# Shaping an antibody against a DUF4258 protein

The starting design is an antibody Fv, a pair of heavy and light variable domains, modelled against a DUF4258 domain-containing protein from Micrococcales.

Target sequence: MPIEWTTSAGKHKVPREDVLYAIANATGSEELQGHPGETTTVYVGHPHGQTDRYIEVIVAVRPPATLTIFHAMPLTDLYRHLI

Starting design: VH: QVQLTESGPGLVAPSQSLSITCTVSGFSLTRLIVHWVRQPPGKGLEWLVVIYLFGGAAYNSALKSRLSISKDNSKSQVFLKMNSLQTDDTAMYYCARRRPFDYWGQGTTLTVSS VL: DIELTQSPATLSVTPGDSVSLSCRASQSVSDYLHWYQQKSHESPRLLIKYATTLESGIPSRFSGSGSGTDFTLSINSVETEDFGMYFCQQAYGSTVTFGGGTKLEIK

Predicted complex (target, then binder):
């Protein structure tokens, strides 16, 4: 599945490899309200295997095969329930 | 409405393997993580392992070489395996969800005895 | 690994007393410190999350305080249903650790 990255996904300077690791090893997720024809989800996970830090990542999936990452940053209080 | 239910063999001989199952309802394993915790009789709680949404895991470092965890999202089941059982593995085994653990199963007792 | 030391090991009180239970972490866990109650022959029950937040359905006589390494669970006017074991838990990193527990028993 191709992965697209918006400019906003890089705003907080989370390395792309850390974003992908956190999605793959996510501790929690929640569907968010998004655009029709897309499923928007926030994932919370560690940026790599040797840290106690968490990041939050928001992705949109547009069928049949587009995944767009548009938000990645250190975990905020808004999504800490997803740990 | 949220329930977790452990099931296992009850009695196992030393050196054998444990296989126990946590069956969940009221939530999806695609959205929330599940942990295993044990409690020897009259003793405290010992965290064992967590399985993440996409199958990764983190293990209690002292037990990592003997533990494995997997799940079947479509059956709402989480599976724990522990190898090389000894008598001090005798305990109540719980599954619990999230972080902190907001719902726990009732536990299943494992006795390791010759 | 992060160790949690609970004190005292046993606390004997009369119903109506107010009590405090201590949990000390070997390194900072920020506010990722949670408290559980376990009555005899029952599964643990979450009481306090993130050091200070009362879980839904838990009586207001329970409260939590602290951050970093030093944490306290307080019970204002202990009731007979409160006797049992109390465990703190850190969930700061990828692994989870429980304290050894404090037994709250009738004097």
């Amino acid at each position: 599945m191709p992965i697209e990255w918006t400019t906003s996904a890089g705003k907080h300077k989370v390395p792309r490899e850390d974003v992908l690791y956190a999605i793959a090893n996510a501790t929690g997720s929640e569907e968010l309200q998004g655009h029709p024809g897309e499923t928007t989800t926030v994932y919370v996970g560690h940026p790599h295997g040797q840290t106690d830090r968490y990041i939050e990542v928001i992705v949109a999936v547009r069928p049949p095969a587009t995944l767009t990452i548009f938000h990645a940053m250190p975990l905020t209080d808004l999504y800490r329930h997803l740990i | 409405q949220v329930q977790l239910t452990e099931s296992g063999p009850g009695l196992v001989a030393p050196s054998q393997s444990l296989s126990i199952t946590c069956t969940v309802s009221g939530f999806s394993l695609t959205r929330l993580i599940v942990h295993w915790v044990r409690q020897p009789p009259g003793k405290g709680l010992e965290w064992l392992v967590v399985i993440y949404l996409f199958g990764g895991a983190a293990y209690n470092s002292a037990l990592k070489s003997r533990l494995s965890i997997s799940k079947d999202n479509s059956k709402s089941q989480v599976f724990l395996k522990m190898n090389s059982l000894q008598t001090d593995d005798t305990a109540m085994y719980y599954c619990a969800r999230r972080r902190p653990f907001d719902y726990w199963g009732q536990g299943t007792t494992l006795t390791v005895s010759s | 690994d992060i160790e949690l030391t609970q004190s005292p090991a046993t606390l004997s009180v009369t119903p109506g007393d107010s009590v405090s239970l201590s949990c000390r972490a070997s390194q900072s866990v920020s506010d990722y410190l949670h408290w559980y109650q376990q009555k005899s022959h029952e599964s643990p029950r979450l009481l306090i999350k993130y050091a200070t937040t009362l879980e839904s359905g838990i009586p207001s006589r329970f409260s939590g305080s602290g951050s970093g390494t030093d944490f306290t669970l307080s019970i204002n006017s202990v009731e007979t249903e409160d006797f049992g074991m109390y465990f703190c838990q850190q969930a700061y990193g990828s692994t989870v650790t429980f304290g050894g527990g404090t037994k709250l028993e009738i004097k």

Antibody residues carry H: for the heavy chain or L: for the light chain and are numbered sequentially along each. Residues without a prefix belong to the target. All structures are computed rather than measured, and each binding change reflects how a structure prediction model rates that mutant's interface.

The heavy chain's first two binding loops, CDR-H1 and CDR-H2, lie along a target helix and the strand after it, from Ile23 to Glu31. CDR-H3, CDR-L1 and CDR-L2 meet the target's tail, Arg80 to Ile83, while CDR-L3 faces the loop residues His46, Asp52 and Tyr54. Each mutant is built on and compared with the current lead, initially this design.

## L:Gly93 to Tyr

Problem: What happens when L:Gly93, in CDR-L3, becomes Tyr?

Solution: Predicted affinity falls. The glycine backbone hydrogen-bonds to Tyr54, whereas the mutant cannot be placed on the target with confidence. Perhaps the loop cannot accommodate a second large ring beside L:Tyr92.

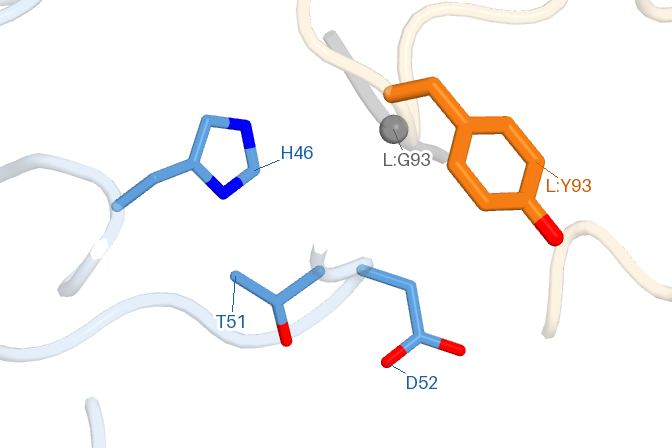
L:Gly93 to Tyr near His46, Thr51 and Asp52, with the old side chain gray, the new one orange and target residues blue. Dashes in these pictures mark polar contacts in a single prediction; the text goes by what most predictions agree on, which may be fewer bonds.

## H:Arg98 to Thr

Problem: How does replacing H:Arg98 with Thr in CDR-H3 fare?

Solution: It is disfavored by the calculation. Arginine hydrogen-bonds to the backbone of His81, and with threonine no reliable binding arrangement emerges. The shorter side chain probably cannot reach the tail.

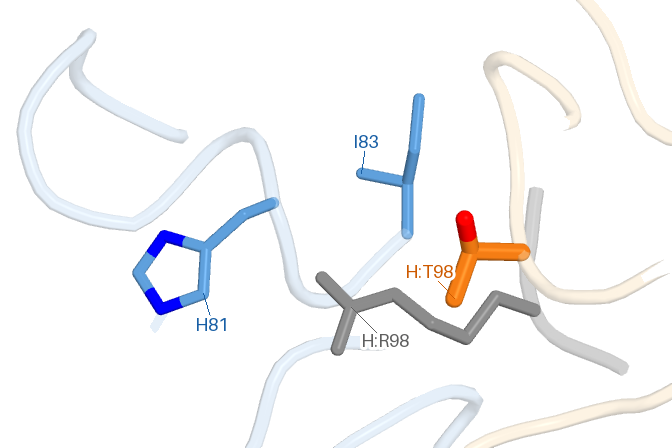
H:Arg98 to Thr, with His81 and Ile83.

## L:Tyr92 to Gly and L:Gly93 to Tyr

Problem: What if CDR-L3 takes both L:Tyr92 to Gly and L:Gly93 to Tyr?

Solution: Predicted affinity rises sharply, and this mutant becomes the current lead. L:Tyr92 rests against Asp52, while its glycine replacement makes backbone hydrogen bonds to His46 and Tyr54. L:Tyr93 gives up the old glycine's bond to Tyr54 but lies across Gln50, Thr51 and Asp52. Elsewhere, L:Ser30 gains a hydrogen bond to Asp52, and H:Thr30 and H:Leu53 engage Ser29.

Since L:Tyr93 alone is computed to be unfavorable, the neighboring glycine plausibly gives it room and lets the backbone approach the target. L:Gly92 is not tested alone, so the credit belongs to the pair.

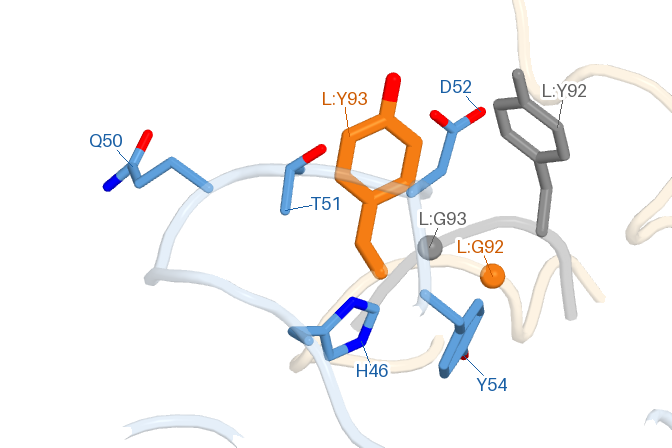
L:Tyr92 to Gly and L:Gly93 to Tyr, with His46, Gln50, Thr51, Asp52 and Tyr54.

## L:Tyr32 to His and L:Tyr93 to Ser

Problem: What follows from L:Tyr32 to His in CDR-L1 together with L:Tyr93 to Ser?

Solution: Predicted affinity is much lower. L:Tyr32 spans Asp52, Tyr54 and Ile83, but histidine misses Ile83. Serine only grazes the loop that L:Tyr93 covers, and the hydrogen bonds from L:Ser30 to Asp52 and L:Gly92 to Tyr54 disappear. Reduced packing is a likely cause, though neither replacement can be singled out.

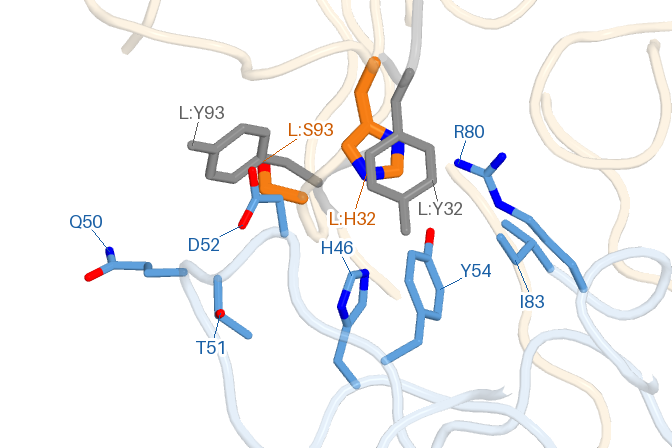
L:Tyr32 to His and L:Tyr93 to Ser, with Gln50, Thr51, Asp52, Tyr54 and Ile83.

## L:Tyr93 to Val

Problem: How does the design respond to L:Tyr93 to Val?

Solution: Predicted affinity decreases. Valine keeps contact with Asp52 but loses Gln50 and Thr51, although L:Tyr50 picks up Ile83. A small branched side chain seems unable to cover this polar loop as a broad ring does.

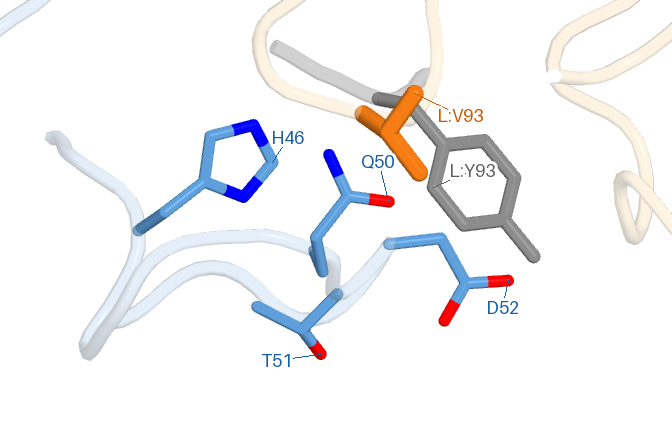
L:Tyr93 to Val, with His46, Gln50, Thr51 and Asp52.

## H:Leu32 to Gly and L:Tyr32 to Asp

Problem: What comes of pairing H:Leu32 to Gly in CDR-H1 with L:Tyr32 to Asp?

Solution: The pair is strongly disfavored by the calculation, and the complex becomes too uncertain to read contacts from. H:Leu32 only brushes Thr27, whereas L:Tyr32 joins the target's loop and tail. Aspartate might repel Asp52, and glycine might loosen CDR-H1, but their effects cannot be separated.

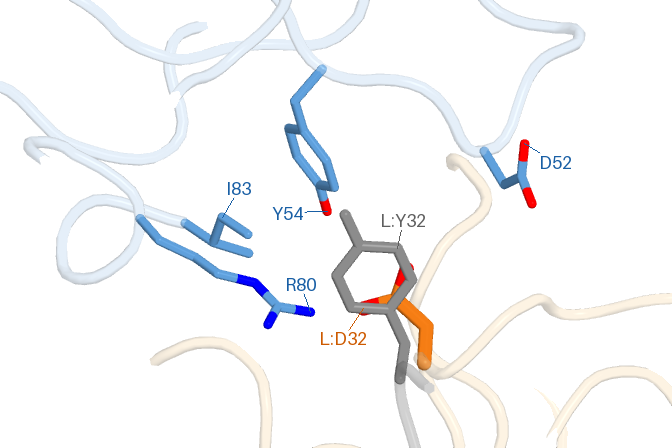
L:Tyr32 to Asp, with Asp52, Tyr54, Arg80 and Ile83.

## H:Leu32 to Tyr

Problem: What does H:Leu32 to Tyr do?

Solution: Predicted affinity is essentially unchanged, so the current lead stays. Like leucine, tyrosine skims Thr27, and it also lightly touches His81 and Leu82. These contacts are apparently too glancing to matter.

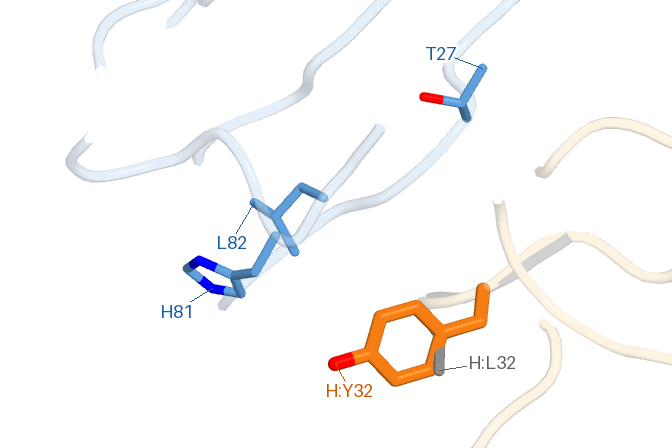
H:Leu32 to Tyr, with Thr27, His81 and Leu82.

## H:Arg98 to Lys

Problem: What is the effect of H:Arg98 to Lys?

Solution: Predicted affinity increases, and the mutant becomes the current lead. Lysine preserves the hydrogen bond to the His81 backbone and now packs against that residue too, while L:Tyr50 gains contact with Ile83. Unlike threonine, lysine retains length and positive charge, and its slimmer tip may fit the tail better than arginine's flat guanidinium group.

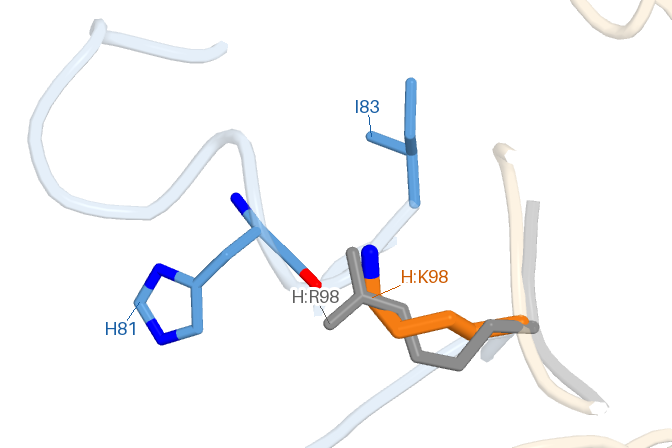
H:Arg98 to Lys, with His81 and Ile83.

## H:Arg31 to Ala and H:Arg99 to Met

Problem: How do H:Arg31 to Ala in CDR-H1 and H:Arg99 to Met in CDR-H3 fare together?

Solution: Predicted affinity falls steeply. In the current lead, H:Arg31 pairs backbone to backbone with Ser29, and H:Arg99 hydrogen-bonds to Tyr54 and lies against Ile83. The mutant has no dependable placement. Alanine could in principle keep a backbone bond, which casts suspicion on methionine without isolating it.

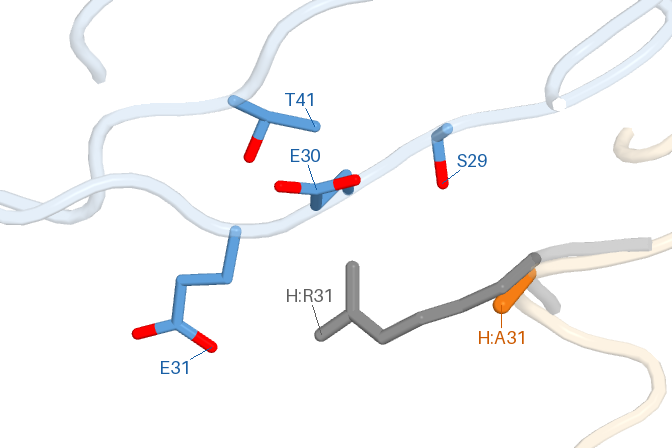
H:Arg31 to Ala, with Ser29, Glu30, Glu31 and Thr41.

## L:Tyr32 to Leu

Problem: What happens with L:Tyr32 to Leu?

Solution: The replacement is computed to be unfavorable. Tyrosine's packing against Asp52, Tyr54 and Ile83 dwindles to faint contact with these and Arg80. Hydrophobic character alone seems insufficient, and spanning loop and tail probably takes tyrosine's reach and flat face.

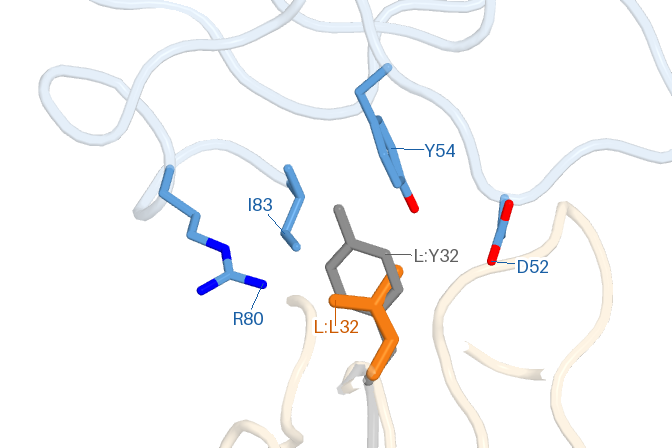
L:Tyr32 to Leu, with Asp52, Tyr54, Arg80 and Ile83.

## H:Arg99 to Met

Problem: What does H:Arg99 to Met do by itself?

Solution: Predicted affinity is far lower, and the model again finds no convincing way to dock the antibody. Methionine is long enough to pack but lacks arginine's charge and the donor groups that can hydrogen-bond to Tyr54, which likely matters. This replacement could account for the earlier double mutant's result, leaving the effect of H:Ala31 unknown.

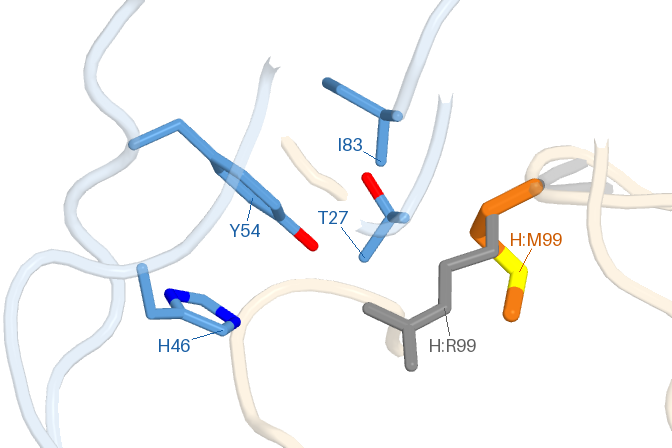
H:Arg99 to Met, with Thr27, His46, Tyr54 and Ile83.

## L:Ser94 to Met

Problem: How does L:Ser94 to Met in CDR-L3 compare?

Solution: Predicted affinity holds about level, and the current lead is kept. Serine only just reaches His46, whereas methionine settles against Tyr21, Asn25, His46 and Gly49. The contacts do not explain why this extra packing brings no gain.

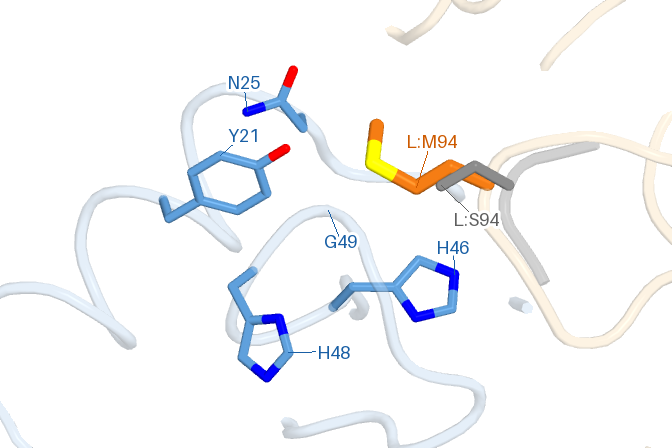
L:Ser94 to Met, with Tyr21, Asn25, His46 and Gly49.

## L:Tyr93 to Leu

Problem: What results from L:Tyr93 to Leu?

Solution: Predicted affinity decreases. Leucine retains Thr51 and Asp52 but misses Gln50, and L:Gly92 loses its backbone bond to His46. Together with valine, this suggests that the ring's wider coverage matters.

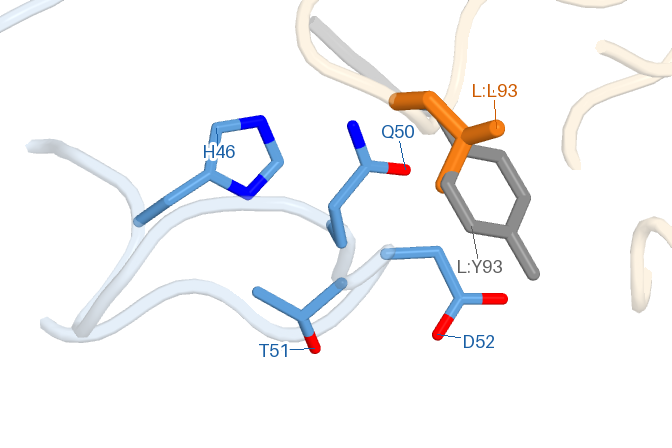
L:Tyr93 to Leu, with His46, Gln50, Thr51 and Asp52.

## H:Tyr52 to Leu

Problem: What happens when H:Tyr52, in CDR-H2, becomes Leu?

Solution: The replacement is favored by the calculation and joins the current lead. Tyrosine leans on Thr27 in the strand, while leucine leans on Asn25 at the end of the helix. A compact side chain may suit this junction, though the exchange of contacts does not itself explain the gain.

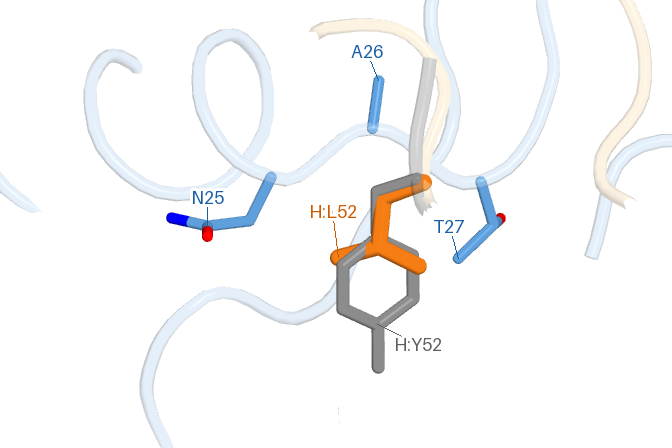
H:Tyr52 to Leu, with Asn25, Ala26 and Thr27.

## L:Ser30 to Tyr

Problem: What is the effect of L:Ser30 to Tyr in CDR-L1?

Solution: Predicted affinity falls sharply. Serine's hydrogen bond to Asp52 gives way to ring packing, and L:Tyr32 loses Asp52, although L:Ala91 gains a backbone bond to Tyr54. The carboxylate seems better served by a small, close hydroxyl than by a ring that may crowd its neighbors.

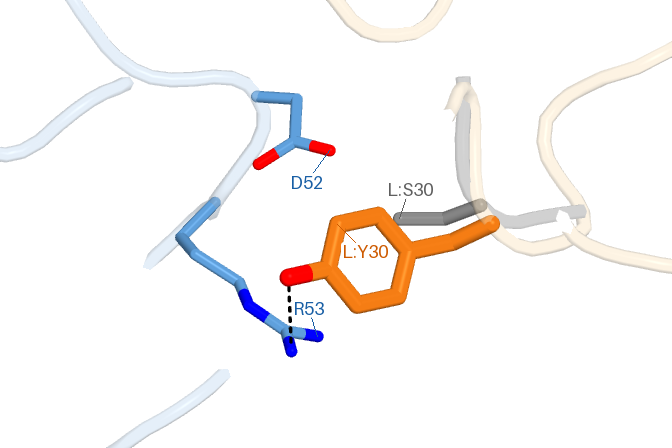
L:Ser30 to Tyr, with Asp52 and Arg53.

## H:Ile33 to Leu

Problem: How does H:Ile33 to Leu in CDR-H1 fare?

Solution: Predicted affinity is lower. Both isomers pack against Thr27, so the visible changes lie elsewhere. H:Lys98 loses its bond to His81, L:Tyr32 loses Asp52 and L:Tyr50 loses Ile83, while L:Ala91 gains a backbone bond to Tyr54. Isoleucine's shape may help set how the whole antibody sits.

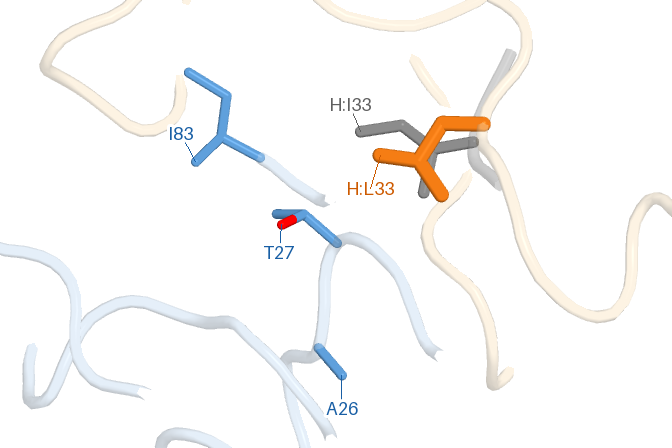
H:Ile33 to Leu, with Ala26, Thr27 and Ile83.

## L:Ser30 to Glu and L:Tyr93 to Arg

Problem: What follows from combining L:Ser30 to Glu with L:Tyr93 to Arg?

Solution: The combination is computed to be unfavorable. Glutamate puts a negative charge near Asp52 in place of serine's hydrogen bond. Arginine packs against Asp52 without a salt bridge and loses Gln50 and Thr51, and L:Tyr32 also loses Asp52. Repulsion and reduced coverage could both contribute.

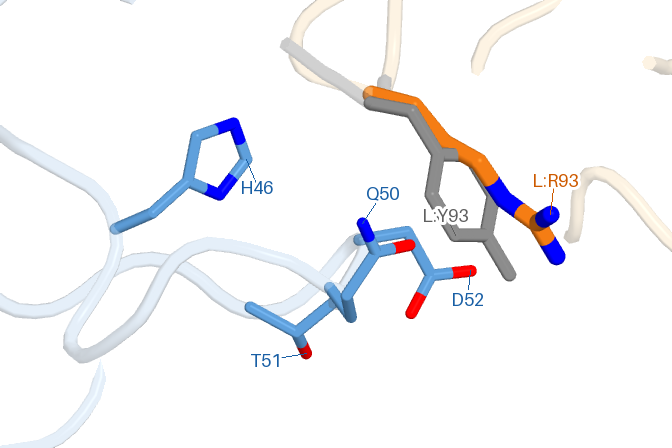
L:Tyr93 to Arg, with His46, Gln50, Thr51 and Asp52.

## H:Leu32 to Ile

Problem: What does H:Leu32 to Ile do?

Solution: Predicted affinity decreases. Leucine's light contacts with Thr27, His81 and Leu82 fade. H:Thr30 loses its bond to Ser29 and H:Lys98 its packing against His81, though H:Phe54 gains Ala24. Since tyrosine is tolerated here, isoleucine's branching next to the backbone may be disturbing CDR-H1.

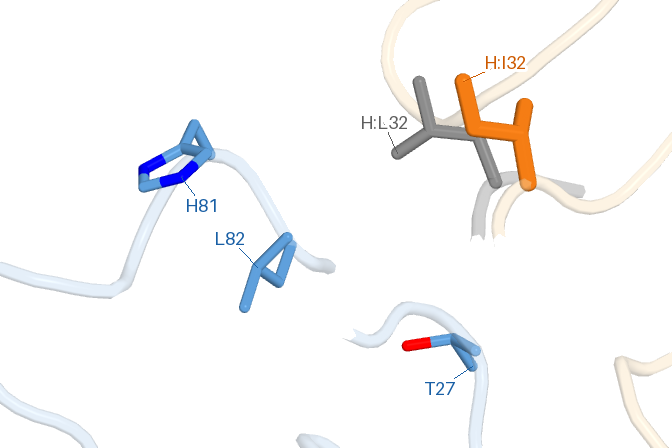
H:Leu32 to Ile, with Thr27, His81 and Leu82.

## What this target wants from a binder

The best design overall carries L:Tyr92 to Gly, L:Gly93 to Tyr, H:Arg98 to Lys and H:Tyr52 to Leu. Its interface is modelled with confidence, and its predicted affinity is far higher than the starting design's.

Final design: VH: QVQLTESGPGLVAPSQSLSITCTVSGFSLTRLIVHWVRQPPGKGLEWLVVILLFGGAAYNSALKSRLSISKDNSKSQVFLKMNSLQTDDTAMYYCARKRPFDYWGQGTTLTVSS VL: DIELTQSPATLSVTPGDSVSLSCRASQSVSDYLHWYQQKSHESPRLLIKYATTLESGIPSRFSGSGSGTDFTLSINSVETEDFGMYFCQQAGYSTVTFGGGTKLEIK

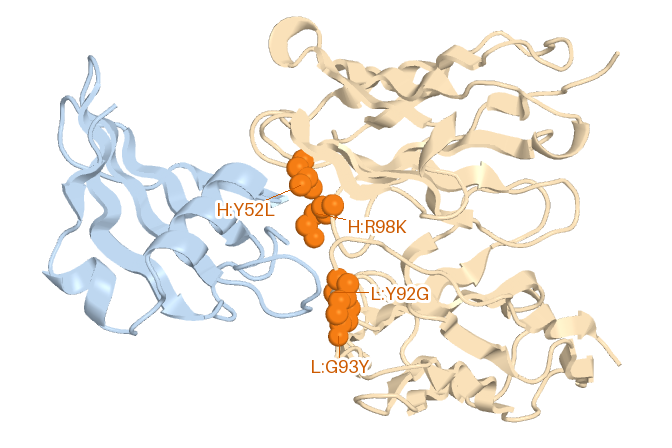
The whole final complex, with the target pale blue, the antibody pale orange and side chains that differ from the start as orange spheres.

At the loop from His46 to Tyr54, the predictions favor glycine at L:92 for backbone hydrogen bonds, a tyrosine ring at L:93 and a small hydroxyl at L:30 facing Asp52. Tyrosine at L:32 links this loop to the tail.

At the tail, they favor long, positively charged donors: lysine at H:98 for the His81 backbone and arginine at H:99 for Tyr54 and Ile83. L:Asp31 and L:Tyr50 also hold Arg80, though neither is varied.

Along the helix and strand, they favor leucine at H:52 and isoleucine at H:33. H:Thr30, H:Arg31 and H:Leu53 supply backbone hydrogen bonds, and H:Phe54 packs against Ile23 and Tyr43.

The predictions argue against adjacent tyrosines at L:92 and L:93, aliphatic substitutes for L:Tyr32 or L:Tyr93, threonine at H:98, methionine at H:99 and isoleucine at H:32. Bulk at L:30 is also disfavored, and negative charge near Asp52 is suspect. Simply adding contact, as at L:94, brings no predicted gain.